# Side-chain replacements in a minibinder against a Rhabditomorpha exonuclease domain

The target is an exonuclease domain-containing protein from Rhabditomorpha.

Target sequence: MESSKPIAQDFDYLLVLDFEATCIEHEKIQPVQEIIEFPVIAISTDGWKETAVFHQYVKPTVNPILTPFCTSLTGIIQNTVDNGKTLPEVLKDFDFWLEENQIKQTNFAFVTCGDWDLKFALPDECQAKKMQIPEYFTKWINVKKAYAEHTGSFPKYGLQSLLAKCNLTFEVKDFNS

Starting binder sequence: SVADRYPSPDDDIPKAEQIARDQDDRRRLGLGPAGPREMRRAIVSLARHLFADPGLLASRFISRSRR

Modelled complex:
């Protein structure tokens, strides 16, 4: 009865999500922090390959002018967000992307580095703008917590330090293109 | 969920501060700088490492918002 086989994952897809948002130096931006980049990478758990990417810049409407600090931190310049869609439009496009890539009806979960993206950023902006959040944004995997279980210790370093501790290599090809 | 056993101080801080902290960690460890694209690739690499391992079921690490 004992199985030595790998346990099949409970999800058909893991969707790596990592927002960028408006910010100012030293304090919380007011009245609300707004998402300005919406990148999602779909990984199939059948073979562990990347199968699709969603990437859009998002136009902030409450604080439409990026601070120099925000641009320096994120690499996102004013012209890029000025030409972006608004968050409601990006969420509609993302939902269509899930459907078009045949992910929406599967068992999937988001993966984030930390909780901020789906615990605070998206819900707070949606609340401020009186938008409903699609149900699938209400659950996620904080990769730092999975790391803690794998290693038995809570991480106190940034993501790159975690990769080094796992003897993982950074993907160099993305830097050279 | 196992997610409840491992609170992280970094989980509640602003994204800009998280990025700055990771850049400081990289400098301290002698690593080169990383931009947002590199950070997303690192998350992919770590997720693949942790969850392709048959010992970790991804569903055990689900966090949920209260909405």
């Amino acid at each position: 009865m004992e199985s030595s086989k790998p346990i099949a994952q409970d999800f058909d897809y893991l969707l790596v999500l990592d927002f960028e948002a408006t910010c100012i130096e030293h304090e919380k931006i007011q009245p609300v922090q707004e998402i300005i980049e919406f990148p999602v990478i779909a990984i199939s758990t059948d073979g562990w390959k990347e199968t699709a990417v969603f990437h859009q810049y998002v136009k902030p409407t409450v604080n439409p002018i990026l601070t120099p600090f925000c641009t320096s931190l994120t690499g996102i310049i004013q012209n890029t967000v000025d030409n972006g869609k608004t968050l409601p439009e990006v969420l509609k496009d993302f939902d269509f992307w899930l459907e078009e890539n045949q992910i929406k009806q599967t068992n999937f979960a988001f993966v984030t580095c930390g909780d901020w993206d789906l615990k605070f950023a998206l819900p707070d902006e949606c609340q401020a703008k009186k938008m409903q959040i699609p149900e699938y944004f209400t659950k996620w995997i904080n990769v730092k917590k999975a790391y803690a279980e794998h290693t038995g210790s809570f991480p106190k370093y940034g993501l790159q330090s975690l990769l080094a501790k796992c003897n993982l290599t950074f993907e160099v090809k993305d830097f050279n293109s | 969920s196992v997610a409840d056993r491992y609170p992280s101080p970094d989980d509640d801080i602003p994204k800009a501060e998280q990025i700055a902290r990771d850049q400081d960690d990289r400098r301290r460890l002698g690593l080169g700088p990383a931009g947002p694209r590199e950070m997303r690739r690192a998350i992919v690499s770590l997720a693949r490492h942790l969850f392709a391992d048959p010992g970790l079921l991804a569903s055990r690490f689900i966090s949920r918002s209260r909405r």

All structures and changes in binding described here come from computation, not experiment.

Variant 1. In the binder's loops, Ala3 goes to Gly and Arg64 to Ser. Ala3 makes a backbone hydrogen bond to target Lys145, and Arg64 rests against target Lys139. Predicted binding is essentially unchanged, so the starting design remains the running best. Gly3 has no lasting contact and Ser64 only grazes the target, suggesting that neither original side chain contributes much.

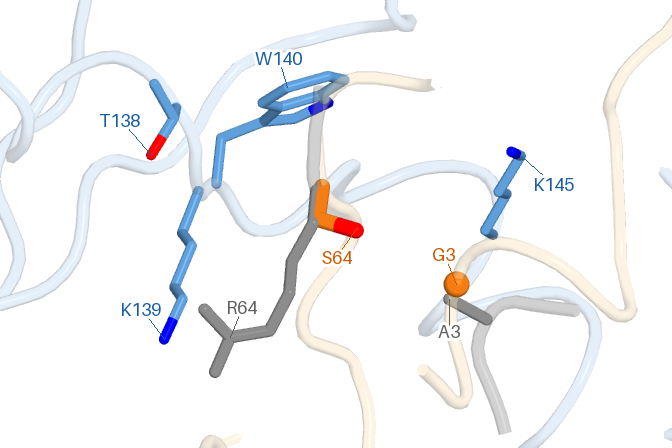
Arg64 to Ser and Ala3 to Gly near target Thr138, Lys139, Trp140 and Lys145, with old side chains gray, new ones orange and target residues blue. Here and below, any dashes link polar atoms that lie close in one sampled model; some don't hold up in repeat predictions, and the text doesn't count them.

Variant 2. The binder's third helix takes Glu38 to Asp and Arg41 to Lys. Glu38 lies against target Phe170, while Arg41 forms a salt bridge with target Glu50. The variant scores about level with the running best and is set aside. Both shorter side chains keep their charge but lose their partners, so these two contacts appear dispensable.

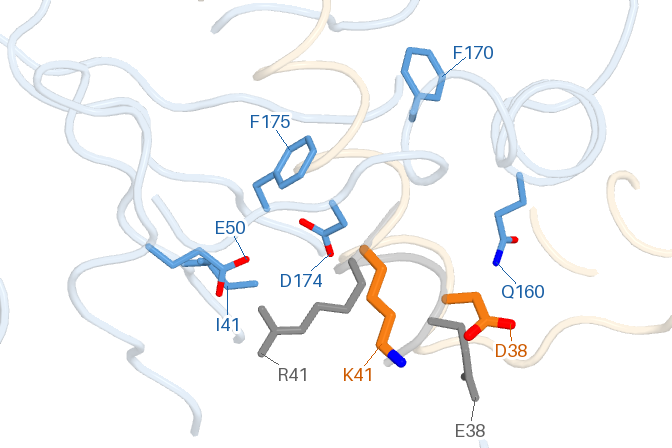
Glu38 to Asp and Arg41 to Lys, with target Glu50, Gln160 and Phe170.

Variant 3. The replacements are Lys15 to Asn in the binder's second helix and Ser65 to Thr in its tail. Lys15 pairs with target Asp18 and touches Trp116; Ser65 bonds backbone to backbone with target Thr138 and contacts Trp140. The modelled interaction is about as strong as before, and neither replacement is kept. Thr65 preserves both contacts, as suits a position held through its backbone. Asn15 loses its contacts at little apparent cost.

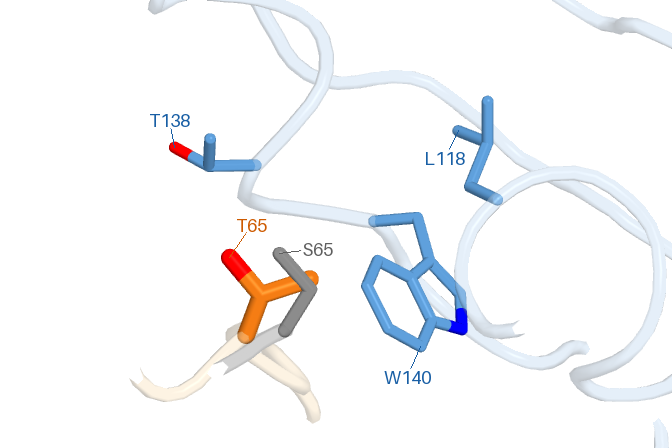
Ser65 to Thr beside target Leu118, Thr138 and Trp140.

Variant 4. Gln18 goes to Glu in the binder's second helix, and Ala47 to Asp in its third. Gln18 brushes target Cys113 and Trp116, and Ala47 sits just within reach of target Val111 and Val143. The variant is predicted to bind far more weakly and is discarded. No reliable binding arrangement emerges, so its contacts cannot be read. Burying a carboxylate among valines would be costly, which makes Asp47 a plausible cause, though Glu18 may contribute.

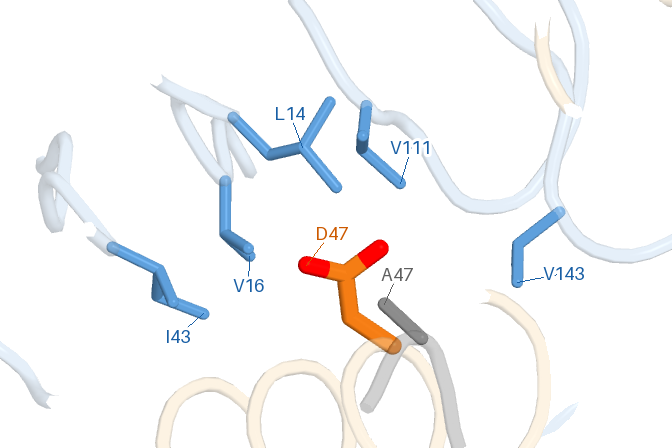
Ala47 to Asp among target Leu14, Val16, Ile43, Val111 and Val143.

Variant 5. This variant combines Ala16 to Ile in the binder's second helix with Phe61 to Lys in its tail. Ala16 touches target Cys23 and Leu73, and Phe61 covers target Lys145, Ala146 and Glu149. The modelled interface deteriorates, and the running best stands. Ile16 trades target Leu73 for Phe69, while Lys61 finds no stable partner. Several contacts between the binder's N-terminus and the target helix bearing Lys145 and Glu149 also vanish. Losing the aromatic cover on that helix is a likely reason, although it is not tested alone.

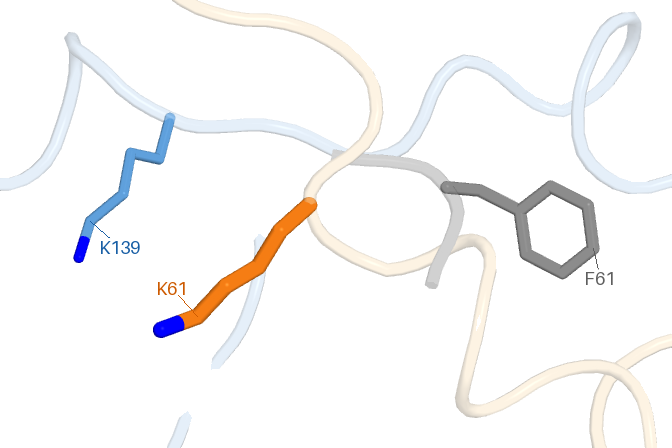
Phe61 to Lys near target Lys139, with the old binder superimposed on the new pose.

Variant 6. Ile19 goes to Arg in the binder's second helix, and Met39 to Phe in its third. Ile19 contacts target Leu73, whereas Met39 only skims target Asp18, Leu159 and Phe170. Predicted binding is improved, making this the running best. Arg19 keeps the Leu73 contact and adds salt bridges to target Asp18 and Glu20, and Phe39 settles against target Phe170. Arginine offers both a hydrocarbon stem and a positive tip for the acidic patch, while phenylalanine offers a broad nonpolar face. Either or both could explain the gain.

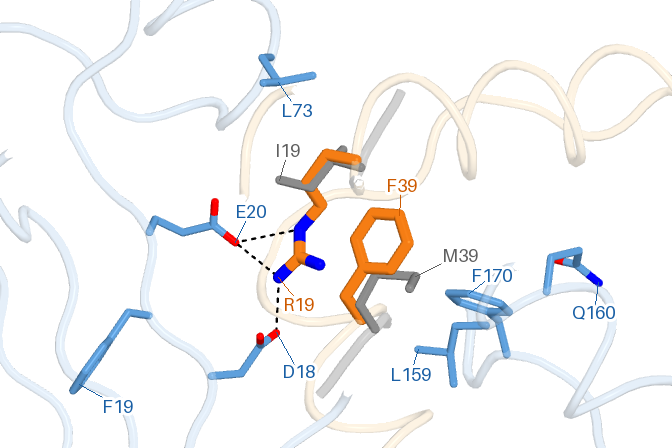
Ile19 to Arg and Met39 to Phe, with target Asp18, Glu20, Leu73, Leu159 and Phe170.

Variant 7. Two binder loop positions change, Ile13 to Leu and Leu57 to Arg. Ile13 lightly touches target Trp116, and Leu57 has only glancing contact with target Ala8, Gln9 and Asp10. The modelled interaction gets stronger, and both replacements join the running best. Leu13 remains marginal, but Arg57 hydrogen-bonds to the backbone of target Ala8, lies along Gln9 and forms a salt bridge with Asp10. This polar loop probably suits arginine better than leucine. Binder Asp25 also gains contacts around target Gly158, so the benefit may not all be local.

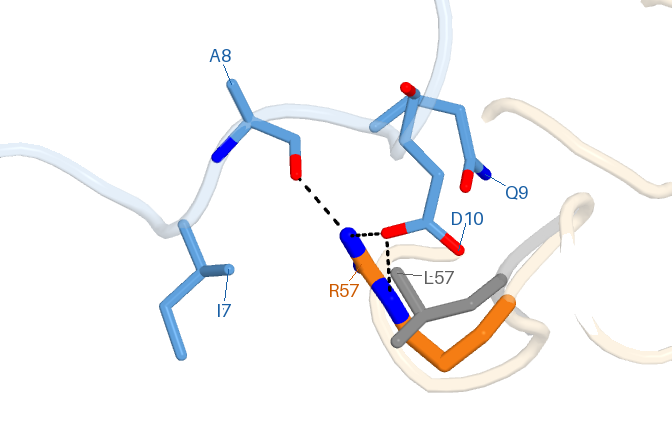
Leu57 to Arg alongside target Ile7, Ala8, Gln9 and Asp10.

Variant 8. Asp12 goes to Lys in the binder's first helix, and Phe51 to Ala in its third. Asp12 pairs with target Lys119 and touches Phe120, close to the like-charged Asp115. Phe51 nestles among target Leu14, Trp48, Ile141 and Ala146, with a backbone hydrogen bond to Gln9. The variant scores far below the running best and is dropped. Ala51 retains only the Trp48 contact and the backbone bond, and Lys12 loses the salt bridge. An emptied hydrophobic pocket probably accounts for much of the loss, with the charge reversal possibly adding to it.

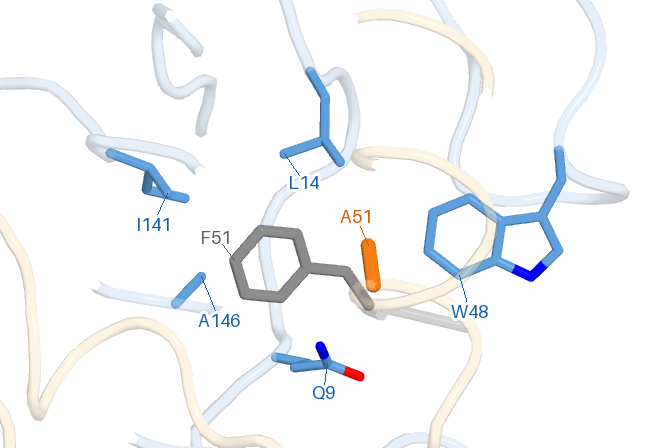
Phe51 to Ala amid target Gln9, Leu14, Trp48, Ile141 and Ala146.

Variant 9. The binder receives Asp11 to Asn in its first helix and Leu29 to Ala in its second. Asp11 hydrogen-bonds to target Asn142 and the backbone of Asp115 and Trp116, but its charge sits near that of Asp115. Leu29 touches target Gln160. This design is predicted to bind more tightly and becomes the running best. Asn11 keeps the bonds to Asn142 and Asp115, and Ala29 still reaches Gln160. Relief of charge repulsion is a reasonable explanation, though binder Val2 also gains contacts with target Ala148, Gly152 and Phe154.

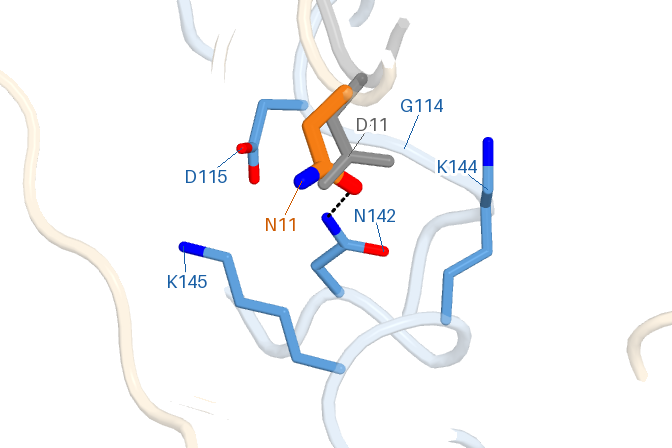
Asp11 to Asn near target Gly114, Asp115, Asn142 and Lys144.

Variant 10. Lys15 goes to Ala in the binder's second helix, and Leu46 to Ala in its third. Lys15 now bridges target Asp18 and Asp117, bonds to the Phe19 backbone and touches Trp116. Leu46 fits against target Val143 and Leu162. Predicted binding is sharply reduced, so neither replacement survives. The binder moves on the target, with Ala15 making only faint contact and Ala46 touching target Leu159 instead. Since variant 3 tolerated the loss of Lys15, the missing leucine is the likelier cause, although the lysine had fewer partners then.

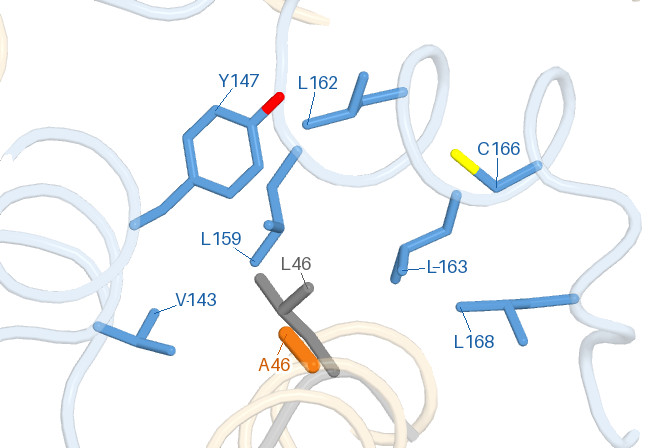
Leu46 to Ala, with target Val143, Tyr147, Leu159 and Leu162.

Variant 11. Within the binder's third helix, Phe39 goes to Val and Leu46 to Phe. Phe39 contacts target Leu159 and Phe170, and Leu46 meets target Val143 and Leu162. The modelled interface deteriorates greatly, leaving the running best in place. Val39 no longer reaches Phe170, while Phe46 adds target Tyr147 and Cys166 to its neighbours. More contacts need not mean a better fit: the ring may crowd a leucine-sized space, or the smaller residue at 39 may be responsible.

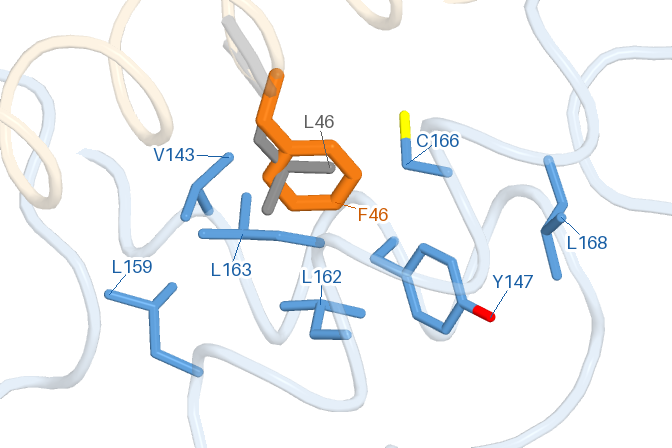
Leu46 to Phe among target Val143, Tyr147, Leu162 and Cys166.

Variant 12. The binder's tail takes Leu56 to His and Arg64 to Asp. Leu56 touches target Glu149 and makes a backbone bond to Gln9, and Arg64 lies against the like-charged target Lys139. Predicted binding hardly moves, and the variant is not adopted. His56 keeps the backbone bond and contacts target His150, while Asp64 stays beside Lys139 without a salt bridge. Together with variant 1, this suggests that charge at binder position 64 matters little.

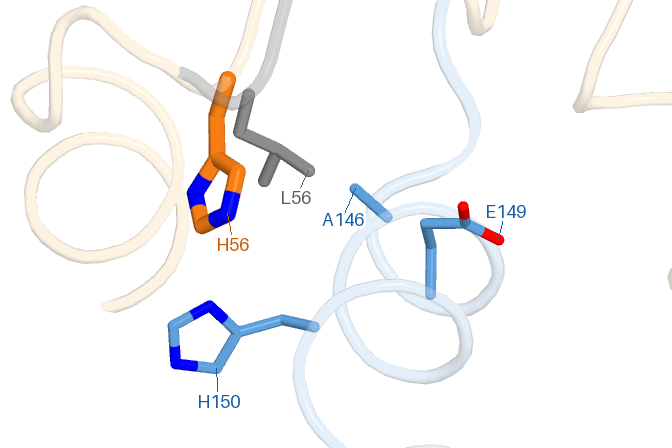
Leu56 to His next to target Ala146, Glu149 and His150.

Variant 13. Ala34 goes to Gly in a binder loop, and Phe51 to Asn in the third helix. Ala34 has no consistent partner, whereas Phe51 occupies the pocket of target Leu14, Trp48, Ile141 and Ala146. The variant is predicted to bind much more weakly and is rejected. The binder repositions, Gly34 grazes target Asp18 and Glu20, and Asn51 holds only Trp48. As in variant 8, the pocket loses its ring, strengthening the inference that it needs a large nonpolar occupant.

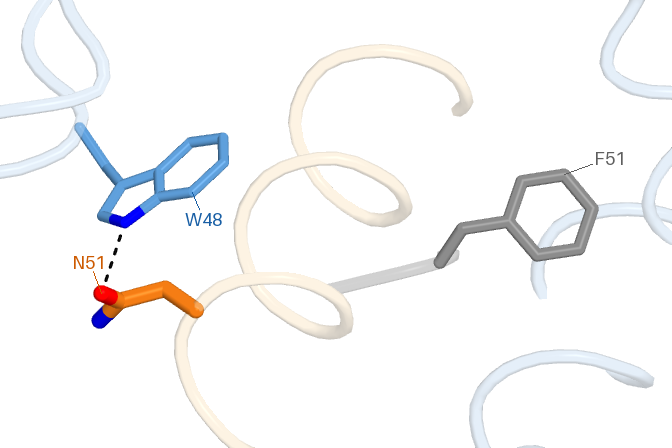
Phe51 to Asn by target Trp48, with the old binder superimposed on the new pose.

Variant 14. Asn11 goes back to Asp in the binder's first helix, and Asp25 to Val in its second. Asn11 bonds to target Asp115 and Asn142. Asp25 touches target Tyr157 and hydrogen-bonds to the backbone of Gly158, Gln160 and Ser161, as well as the Ser161 side chain. The modelled interaction gets weaker, and the running best is retained. Val25 merely touches Gln160, having no polar group to sustain that network. Asp11 gains a salt bridge to target Lys144 but again sits close to the like-charged Asp115. Both replacements could be costly.

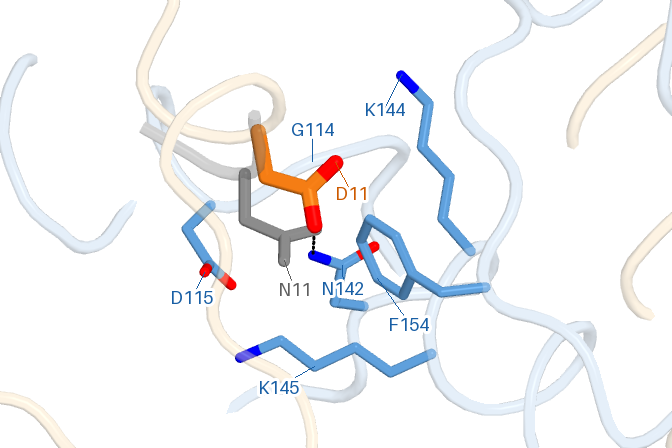
Asn11 to Asp near target Asp115, Asn142 and Lys144.

Variant 15. Phe39 goes to Tyr in the binder's third helix, and Ser63 to Lys in its tail. Phe39 lies against target Leu159 and Phe170, and Ser63 bonds backbone to backbone with target Trp140. The variant scores far below the running best and is not kept. Tyr39 holds Phe170 but loses Leu159. Lys63 keeps the backbone bond and pairs with target Asp115, yet approaches the positive Lys145. An ill-placed hydroxyl or charge repulsion could hurt, but the contacts do not clearly explain so large a drop.

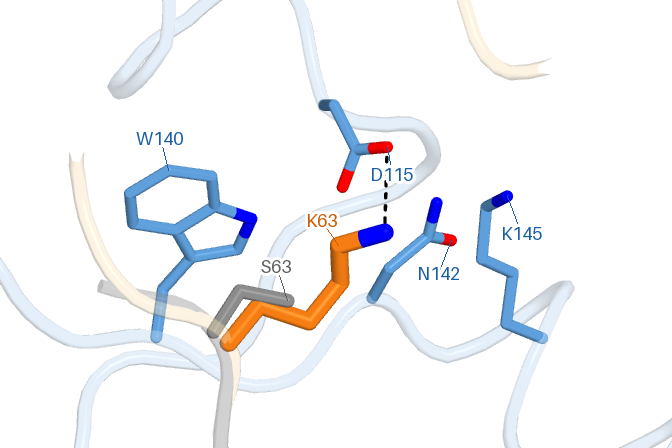
Ser63 to Lys, with target Asp115, Trp140, Asn142 and Lys145.

The best design overall is variant 9, which is predicted to bind far more tightly than the start. It carries Asp11 to Asn, Ile13 to Leu, Ile19 to Arg, Leu29 to Ala, Met39 to Phe and Leu57 to Arg.

Final binder sequence: SVADRYPSPDNDLPKAEQRARDQDDRRRAGLGPAGPREFRRAIVSLARHLFADPGLRASRFISRSRR

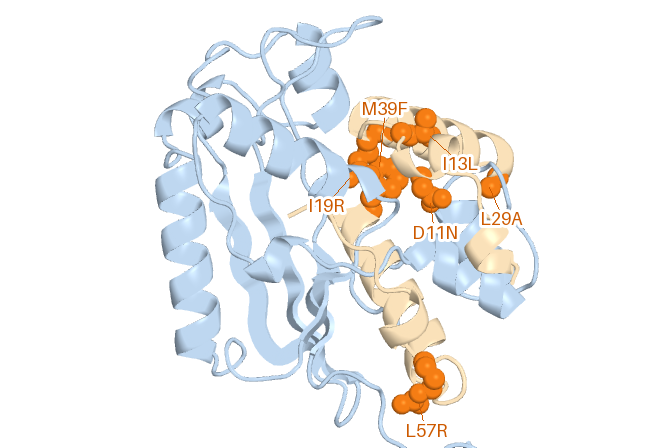
The final complex, with the target pale blue, the binder pale orange and side chains that differ from the start as orange spheres.

The predictions favor a binder whose third helix fits the target's hydrophobic surface closely: Phe51 in the pocket by target Leu14, Trp48 and Ile141, Leu46 against target Val143 and Leu162, Phe39 against target Phe170, and a small, uncharged residue at binder position 47. In the tail, they favor keeping Phe61 over the target helix around Ala146.

Around this core, the preferred binder side chains are polar and matched to their surroundings: Arg19 for target Asp18 and Glu20, Arg57 for target Asp10, neutral Asn11 beside target Asp115, and Asp25 for the backbone around target Gly158. Binder positions 3, 38, 41, 56, 64 and 65 appear tolerant of the replacements tried. The predictions argue against shrinking Phe51, resizing Leu46, replacing Phe39 with valine or tyrosine, and placing charge in the core. Because every replacement came with a partner, these preferences remain inferences about individual positions.